# A minibinder for the UPF0311 protein sce4896, change by change

Our target is sce4896, a bacterial protein of the UPF0311 family. Its site spans several strands and neighbouring loops, mixing hydrophobic and charged side chains.

The target sequence: MSPPLIPLMTLEVAVDPPVTINPSSPGRRFIPIVGGTVAGGLEGRVLPGGDWQTIWADGRMEISAHYILDIAGHGTVEILSEGVRTGPPEVLAALGRGEAVDPGLYYFRTAIRMRTAAPGLLRLNAVLALSVGERLADRVRLTVYEIG

We start from this 64-residue, three-helix minibinder: MKRPEGMTVEQFAMYVLREFAEDFLPEEIVRELLEAYFDLSEAGVSKEERIRRLQELAERLRRR

Predicted complex (target, then binder):
């Protein structure tokens, strides 16, 4: 029996260009998170943070991100996000060239933990969430679901 | 953690991420880049200069 996935929010996470730490074997890079929006259940802003990525020889990207949301009417929510992006080589190459790619052609998923002292959101401290991600030119769209 | 009075939400975000970096970002190079990003942002460095300085720092850290 699979748990229900309950829509929680959509994040539009604005990013700067990647800072290369190591170009290969494995690739390592830092993606500055510079802002963005929260919508679709919770409403607010994405505050500055970072995403640290490892890119393996087979093209698989491991993601580790840490940032803060400012949720209207409530307060801040800390996001701890770890995940994977991978797909067929030709799809990954198209993403690397900055081309529009149907998000159904690649796998981009994160596991999300949340921490908050906002009184109306304390329940989020005791749940896990996941996201379905889409990489766009200067932002990442994350559709976030609570795991029931 | 509750945001202290007198601190903007942006200041609070940077404070939280700085203070708890070791708990969430175990790699030293990752913490150093995040610290540098926040330092440059707080100093009001332009986007173009921030990108340049972070890339230079990453290259120095890679070489050591």
């Amino acid at each position: 029996m699979s748990p229900p996935l309950i829509p929680l929010m959509t994040l539009e996470v604005a990013v700067d260009p990647p800072v290369t730490i190591n170009p290969s074997s494995p690739g390592r890079r830092f993606i500055p998170i510079v802002g963005g929006t929260v919508a679709g259940g919770l409403e607010g802003r994405v505050l500055p943070g970072g995403d640290w990525q490892t890119i393996w020889a087979d093209g698989r990207m491991e993601i580790s991100a840490h940032y803060i949301l400012d949720i209207a009417g409530h307060g801040t929510v800390e996001i701890l996000s770890e995940g994977v992006r991978t797909g067929p080589p030709e799809v990954l190459a198209a993403l690397g060239r900055g081309e529009a790619v149907d998000p159904g052609l690649y796998y981009f998923r994160t596991a999300i933990r949340m921490r908050t002292a906002a009184p109306g959101l304390l329940r989020l401290n005791a749940v896990l969430a996941l996201s379905v991600g889409e990489r766009l030119a200067d932002r990442v769209r994350l559709t976030v679901y609570e795991i029931g | 953690m509750k945001r202290p009075e007198g601190m903007t939400v942006e200041q609070f975000a940077m404070y939280v991420l700085r203070e708890f970096a070791e708990d969430f970002l175990p790699e030293e190079i990752v913490r150093e880049l995040l610290e540098a990003y926040f330092d440059l942002s707080e100093a009001g460095v332009s986007k173009e200069e921030r990108i340049r300085r972070l890339q230079e720092l990453a290259e120095r850290l890679r070489r050591r």

Every structure and binding outcome here is computed, and none is measured. Each variant changes the binder and is compared with the working design, the best one so far.

## L54->M and A58->Y

In silico, L54->M with A58->Y should lower affinity. On helix 3, the binder's L54 rests against target V19, while A58 grazes target V19, T20 and I21. The variant has no reliable docked position. Larger side chains may crowd this strand, but we cannot say which change is responsible.

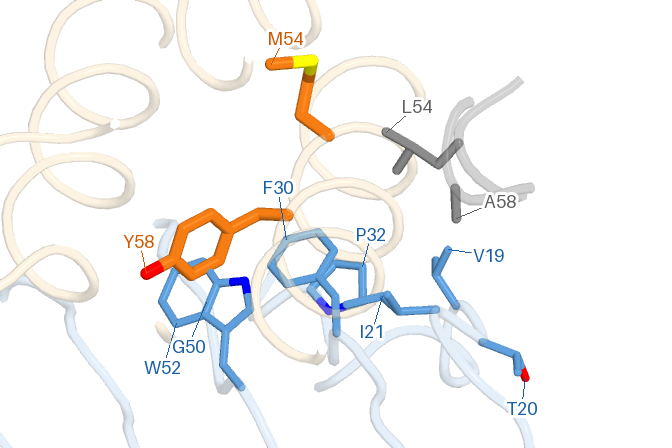
L54->M and A58->Y overlaid on the earlier pose, with old side chains gray, new ones orange, and target residues including V19, T20 and I21 blue. Each close-up shows one of several predicted models, with close polar atoms joined by dashes; the text goes by what most predictions agree on, which may be fewer bonds.

## L54->V and Q55->Y

The L54->V and Q55->Y substitutions reduce predicted affinity. The binder's Q55 hydrogen-bonds to the backbone of target T20, beside the contact between L54 and target V19. Valine is shorter and tyrosine lacks the amide, so either could loosen helix 3, though the variant's placement is too uncertain to tell.

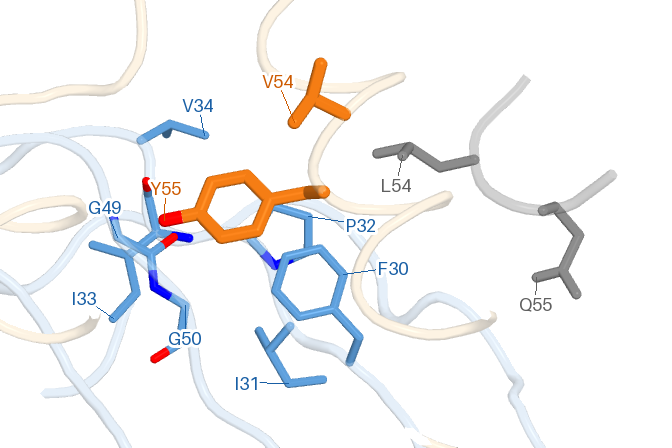
L54->V and Q55->Y overlaid on the earlier pose, with target F30, P32 and V34.

## V30->D and Y37->H

Going by the prediction, V30->D with Y37->H appears to boost binding greatly. Both sit on helix 2. Aspartate keeps valine's contact with target W52 and adds a salt bridge to target R28.

Histidine, like tyrosine, lies against target F30 and P32 and hydrogen-bonds to the backbone of target I33. It trades packing against target P48 for a hydrogen bond to the G49 backbone. Either new polar contact could explain the gain, and we carry both changes forward.

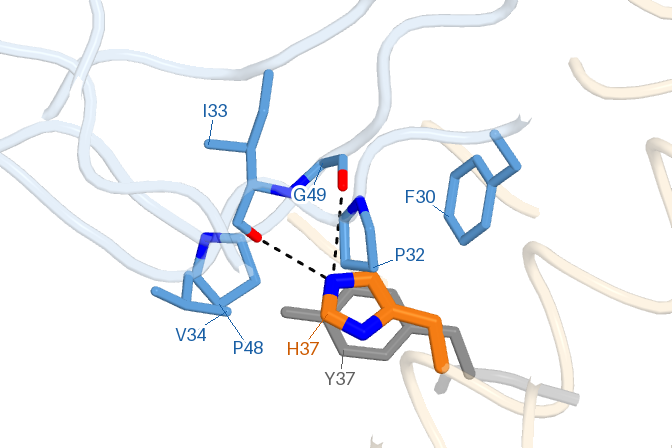
Y37->H with target F30, P32, I33, P48 and G49.

## F38->T and Q55->T

What F38->T and Q55->T do, basically, is cut predicted binding sharply. The binder's F38 covers target P48 and G49, and Q55 reaches the backbone of target T20. Threonine may be too short for either job, and no convincing complex emerges.

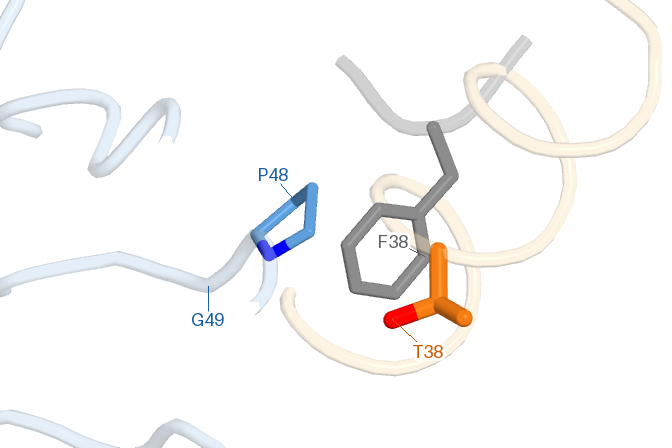
F38->T with target P48 and G49.

## D30->M

With D30->M, binding is expected to decrease relative to the working design. Methionine still touches target W52 but cannot form the salt bridge to target R28. Because this change comes alone, it suggests that the negative charge at position 30 is useful in itself.

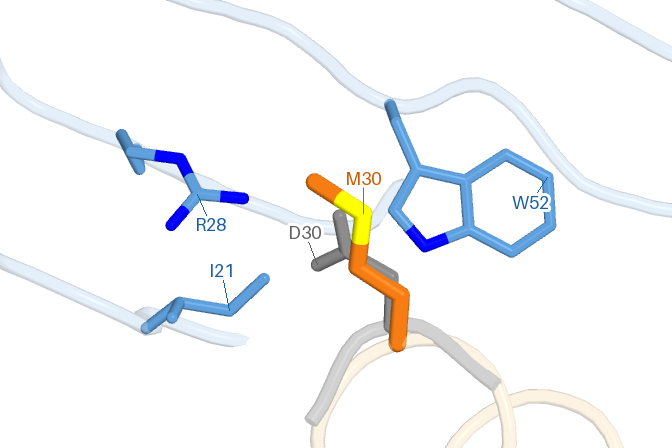
D30->M with target I21, R28 and W52.

## F24->Y and A58->R

The computed binding call for F24->Y with A58->R is a large loss. The binder's F24 sits against target H66 and L80, and A58 lies close to target V19 and T20. Burying a hydroxyl or fitting in a long arginine could be costly, but without a trustworthy pose these remain guesses.

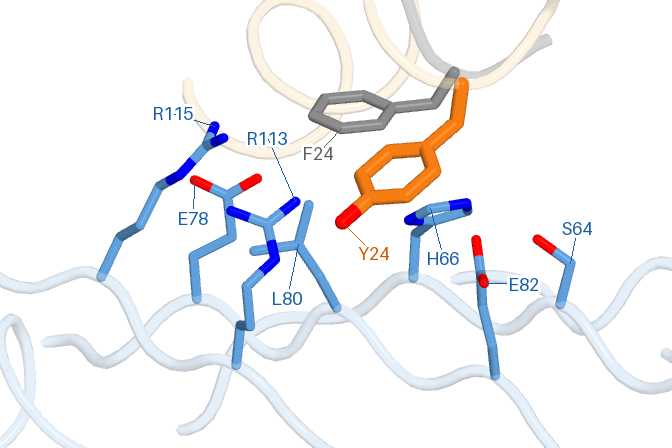
F24->Y overlaid on the earlier pose, with target H66, E78 and L80.

## R50->K

In silico, R50->K should lower affinity substantially. R50, on the binder's helix 3, forms a salt bridge with target D16. Lysine keeps the charge, yet the binder no longer docks convincingly. We can infer that arginine's reach or its forked, hydrogen-bonding tip matters too.

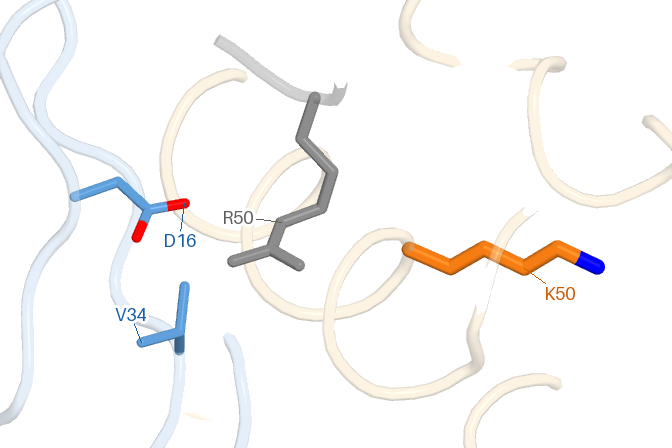
R50->K overlaid on the earlier pose, with target D16 and V34.

## D30->M and Q55->F

The D30->M and Q55->F substitutions greatly reduce modelled affinity. They remove the groups that pair with target R28 and the backbone of target T20, and the binder's placement becomes uncertain. Methionine is already unfavourable alone, and phenylalanine may add to the cost.

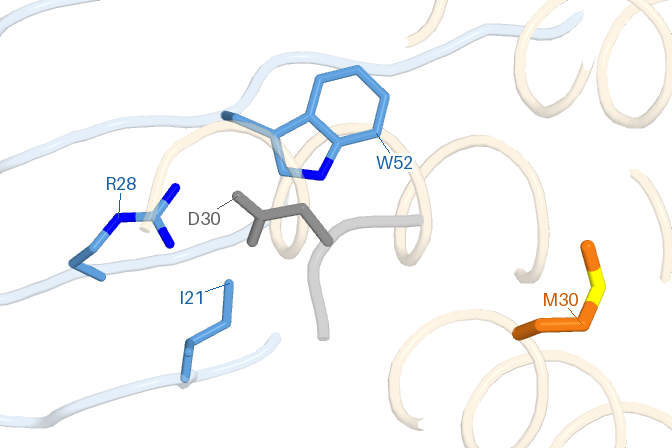
D30->M overlaid on the earlier pose, with target I21, R28 and W52.

## F20->R and I51->S

As modelled, F20->R with I51->S appears to boost binding. On helix 1, F20 has no consistent partner, whereas arginine forms a salt bridge with target E78, despite the nearby positive charge of target R115. On helix 3, serine gives up isoleucine's packing against target P17 and only brushes target D16 and P17. The salt bridge is a plausible explanation, but the changes come together, and both join the working design.

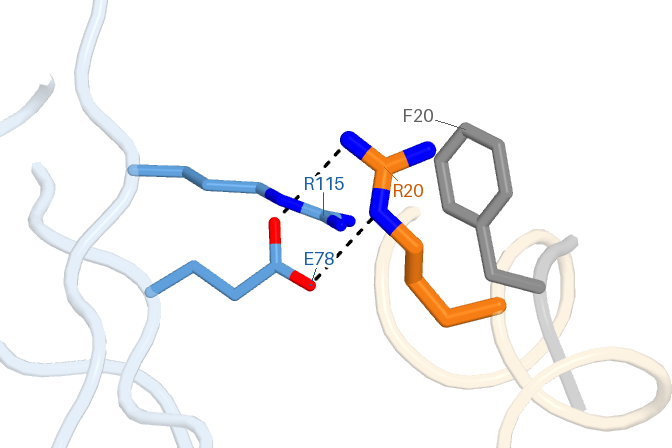
F20->R with target E78 and R115.

## R20->Y

What R20->Y does is reduce predicted binding. Tyrosine only skims target H66, E78 and R115, the salt bridge disappears, and the binder's L17 loses contact with target I68. This supports the idea that position 20 is better served by a positive charge than by a ring.

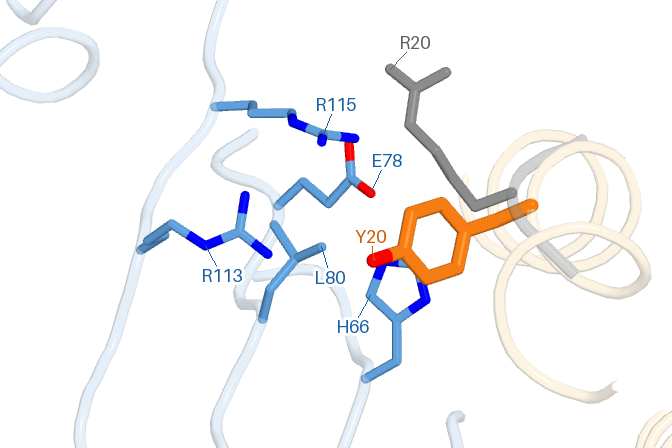
R20->Y with target H66, E78 and R115.

## F12->Q and R50->D

With F12->Q and R50->D, binding is expected to fall far below that of the working design. Glutamine loses the ring's contact with target T76, and aspartate puts a negative charge beside target D16, where there was a salt bridge. New contacts, from binder R20 to target H66 and binder K47 to target D16, apparently cannot compensate.

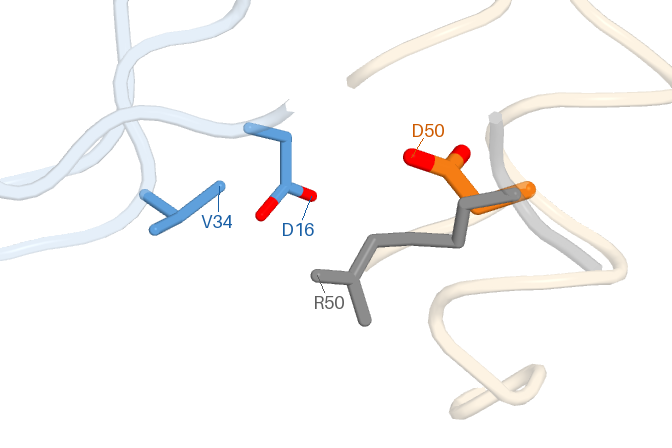
R50->D with target D16 and V34.

## L17->I

The predicted binding call for L17->I is essentially no change. Both isomers pack from helix 1 against target H66, Y67 and I68, which probably explains the tie. The binder's M14 and R20 pick up contacts without a clear benefit, so we keep leucine.

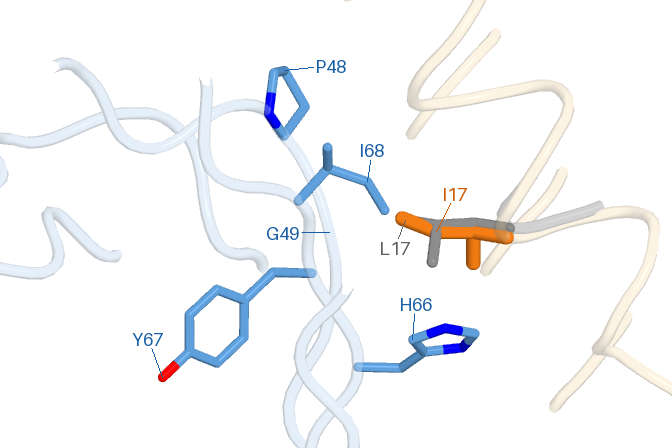
L17->I with target H66, Y67 and I68.

## L33->I

In silico, L33->I should leave affinity about the same. On helix 2, either side chain meets target I21 and F30, so this hydrophobic patch seems to accept both shapes. Binder R62 gains packing against target P23, while binder Q55 loses its packing against target T20. Leucine stays.

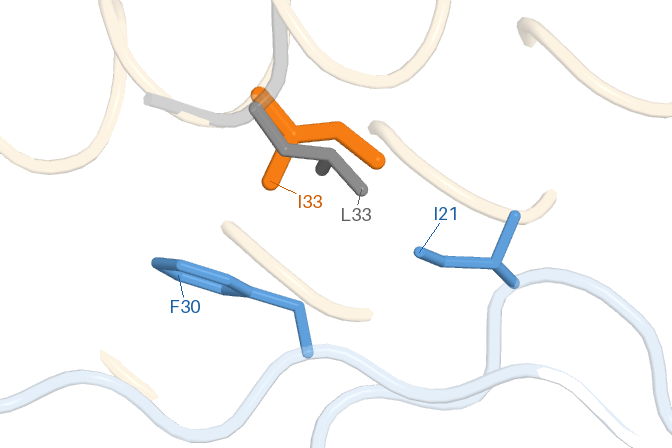
L33->I with target I21 and F30.

## L25->P

The L25->P substitution sharply reduces predicted affinity. The contacts don't explain this: proline still touches target W52, and binder E27 even gains a salt bridge to target R28. Perhaps proline's rigid backbone strains the loop between helices 1 and 2.

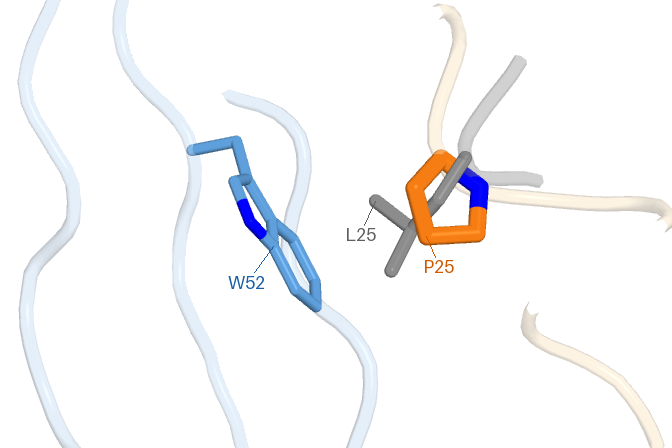
L25->P with target W52.

## L17->F and F38->Y

By the computation, L17->F with F38->Y appears to compromise binding severely. Phenylalanine keeps target H66 but loses Y67 and I68. Tyrosine stays against target P48 and adds a hydrogen bond to its backbone. The lost packing may outweigh that bond, although we cannot separate the two changes.

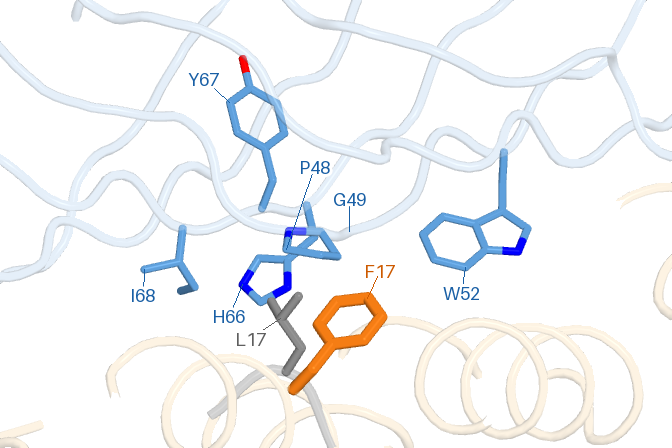
L17->F with target H66, Y67 and I68.

## R50->P and A58->I

What R50->P and A58->I do is weaken predicted binding greatly, leaving no dependable pose. Proline removes the partner of target D16 and may distort helix 3. Isoleucine adds bulk where alanine just reaches target V19 and T20. Either could be responsible.

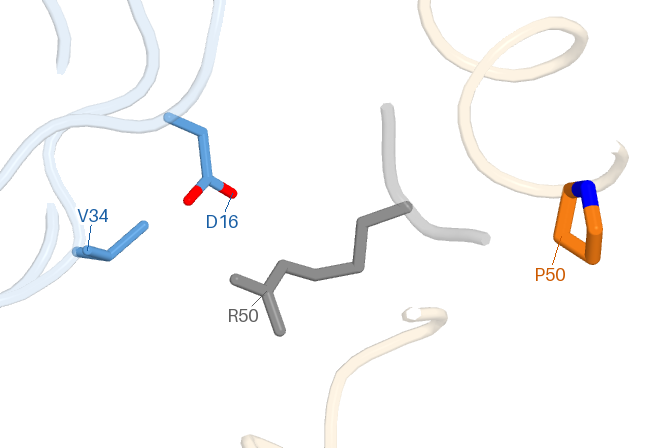
R50->P overlaid on the earlier pose, with target D16 and V34.

## S41->I

With S41->I, binding is expected to increase relative to the working design. This serine on helix 2 makes no lasting target contact, while isoleucine lightly touches target V34 and P48. Binder F38 gains contact with target G49, and binder V16 loses target E78. The hydrophobic side chain may help seat this end of the helix, and we carry it forward.

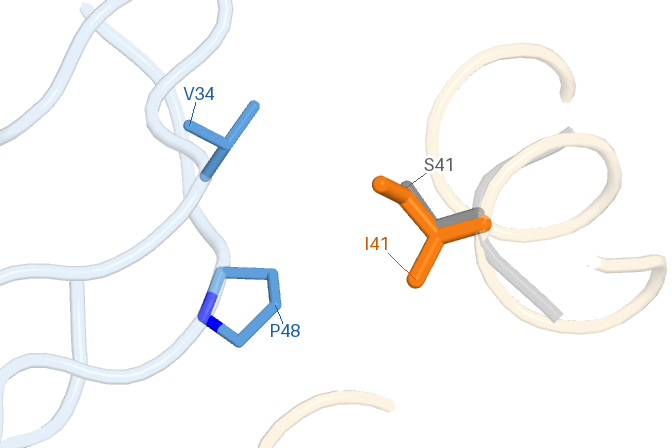
S41->I with target V34 and P48.

## F12->V and D30->T

The computed binding call for F12->V with D30->T is a loss. Valine no longer holds contact with target T76, and threonine keeps target W52 but drops the salt bridge to target R28. Binder E27 pairs with that arginine instead, and binder E10 and M14 gain packing, apparently without making up the difference.

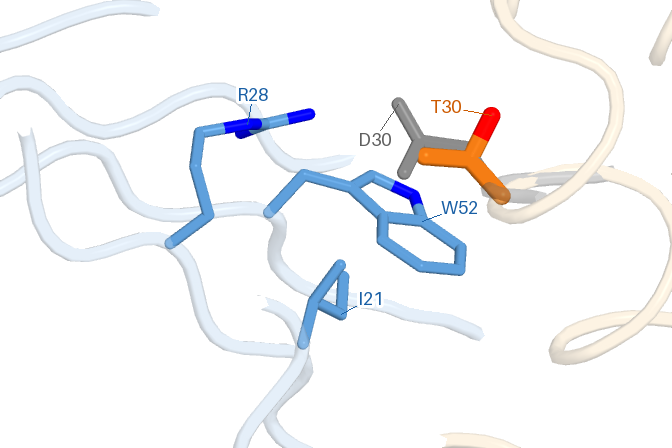
D30->T with target I21, R28 and W52.

## L17->W

In silico, L17->W should lower affinity. Tryptophan still meets target H66, Y67 and I68, and binder V9 gains target L47, so the contacts offer no clear reason. The large ring may simply fit less comfortably than leucine or isoleucine.

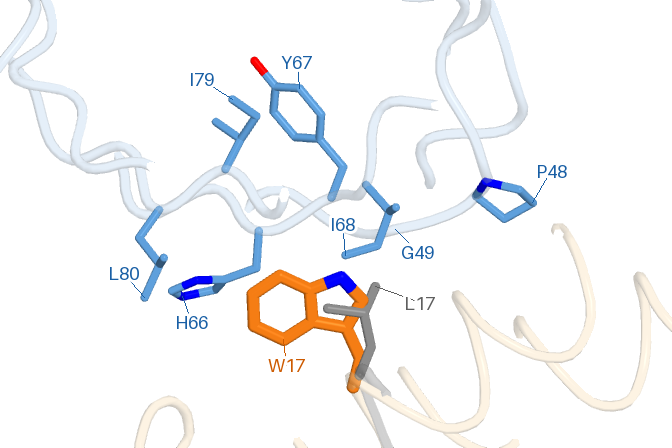
L17->W with target H66, Y67 and I68.

## What this target wants

The best design carries F20->R, V30->D, Y37->H, S41->I and I51->S. Its predicted binding is far better than the start's, and its interface is modelled with confidence.

Its sequence: MKRPEGMTVEQFAMYVLRERAEDFLPEEIDRELLEAHFDLIEAGVSKEERSRRLQELAERLRRR

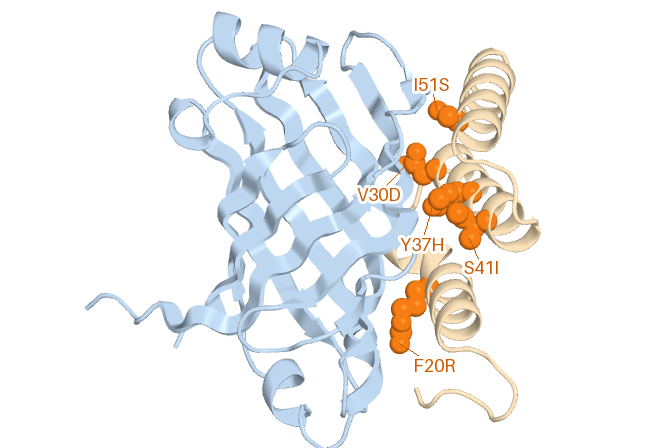
The final complex, with the target pale blue, the binder pale orange and side chains that differ from the start as orange spheres.

The predictions favor hydrophobic packing supported by matched charges. On the binder, that means aspartate at 30 for target R28, arginine at 20 for target E78, and arginine at 50 for target D16, where even lysine falls short.

For packing, they favor leucine or isoleucine at binder position 17, against target H66 to I68, and at 33, against target I21 and F30. They also favor leucine at 25 beside target W52, and isoleucine at 41 near target V34 and P48. The binder's F12, F24, F38 and L54 add packing, and H37 and Q55 hydrogen-bond to the target backbone, though our evidence for these comes only from paired changes.

The predictions argue against removing the salt bridges, placing aromatic rings at binder positions 17 or 20, and putting proline at 25. More tentatively, they favor keeping position 58 small.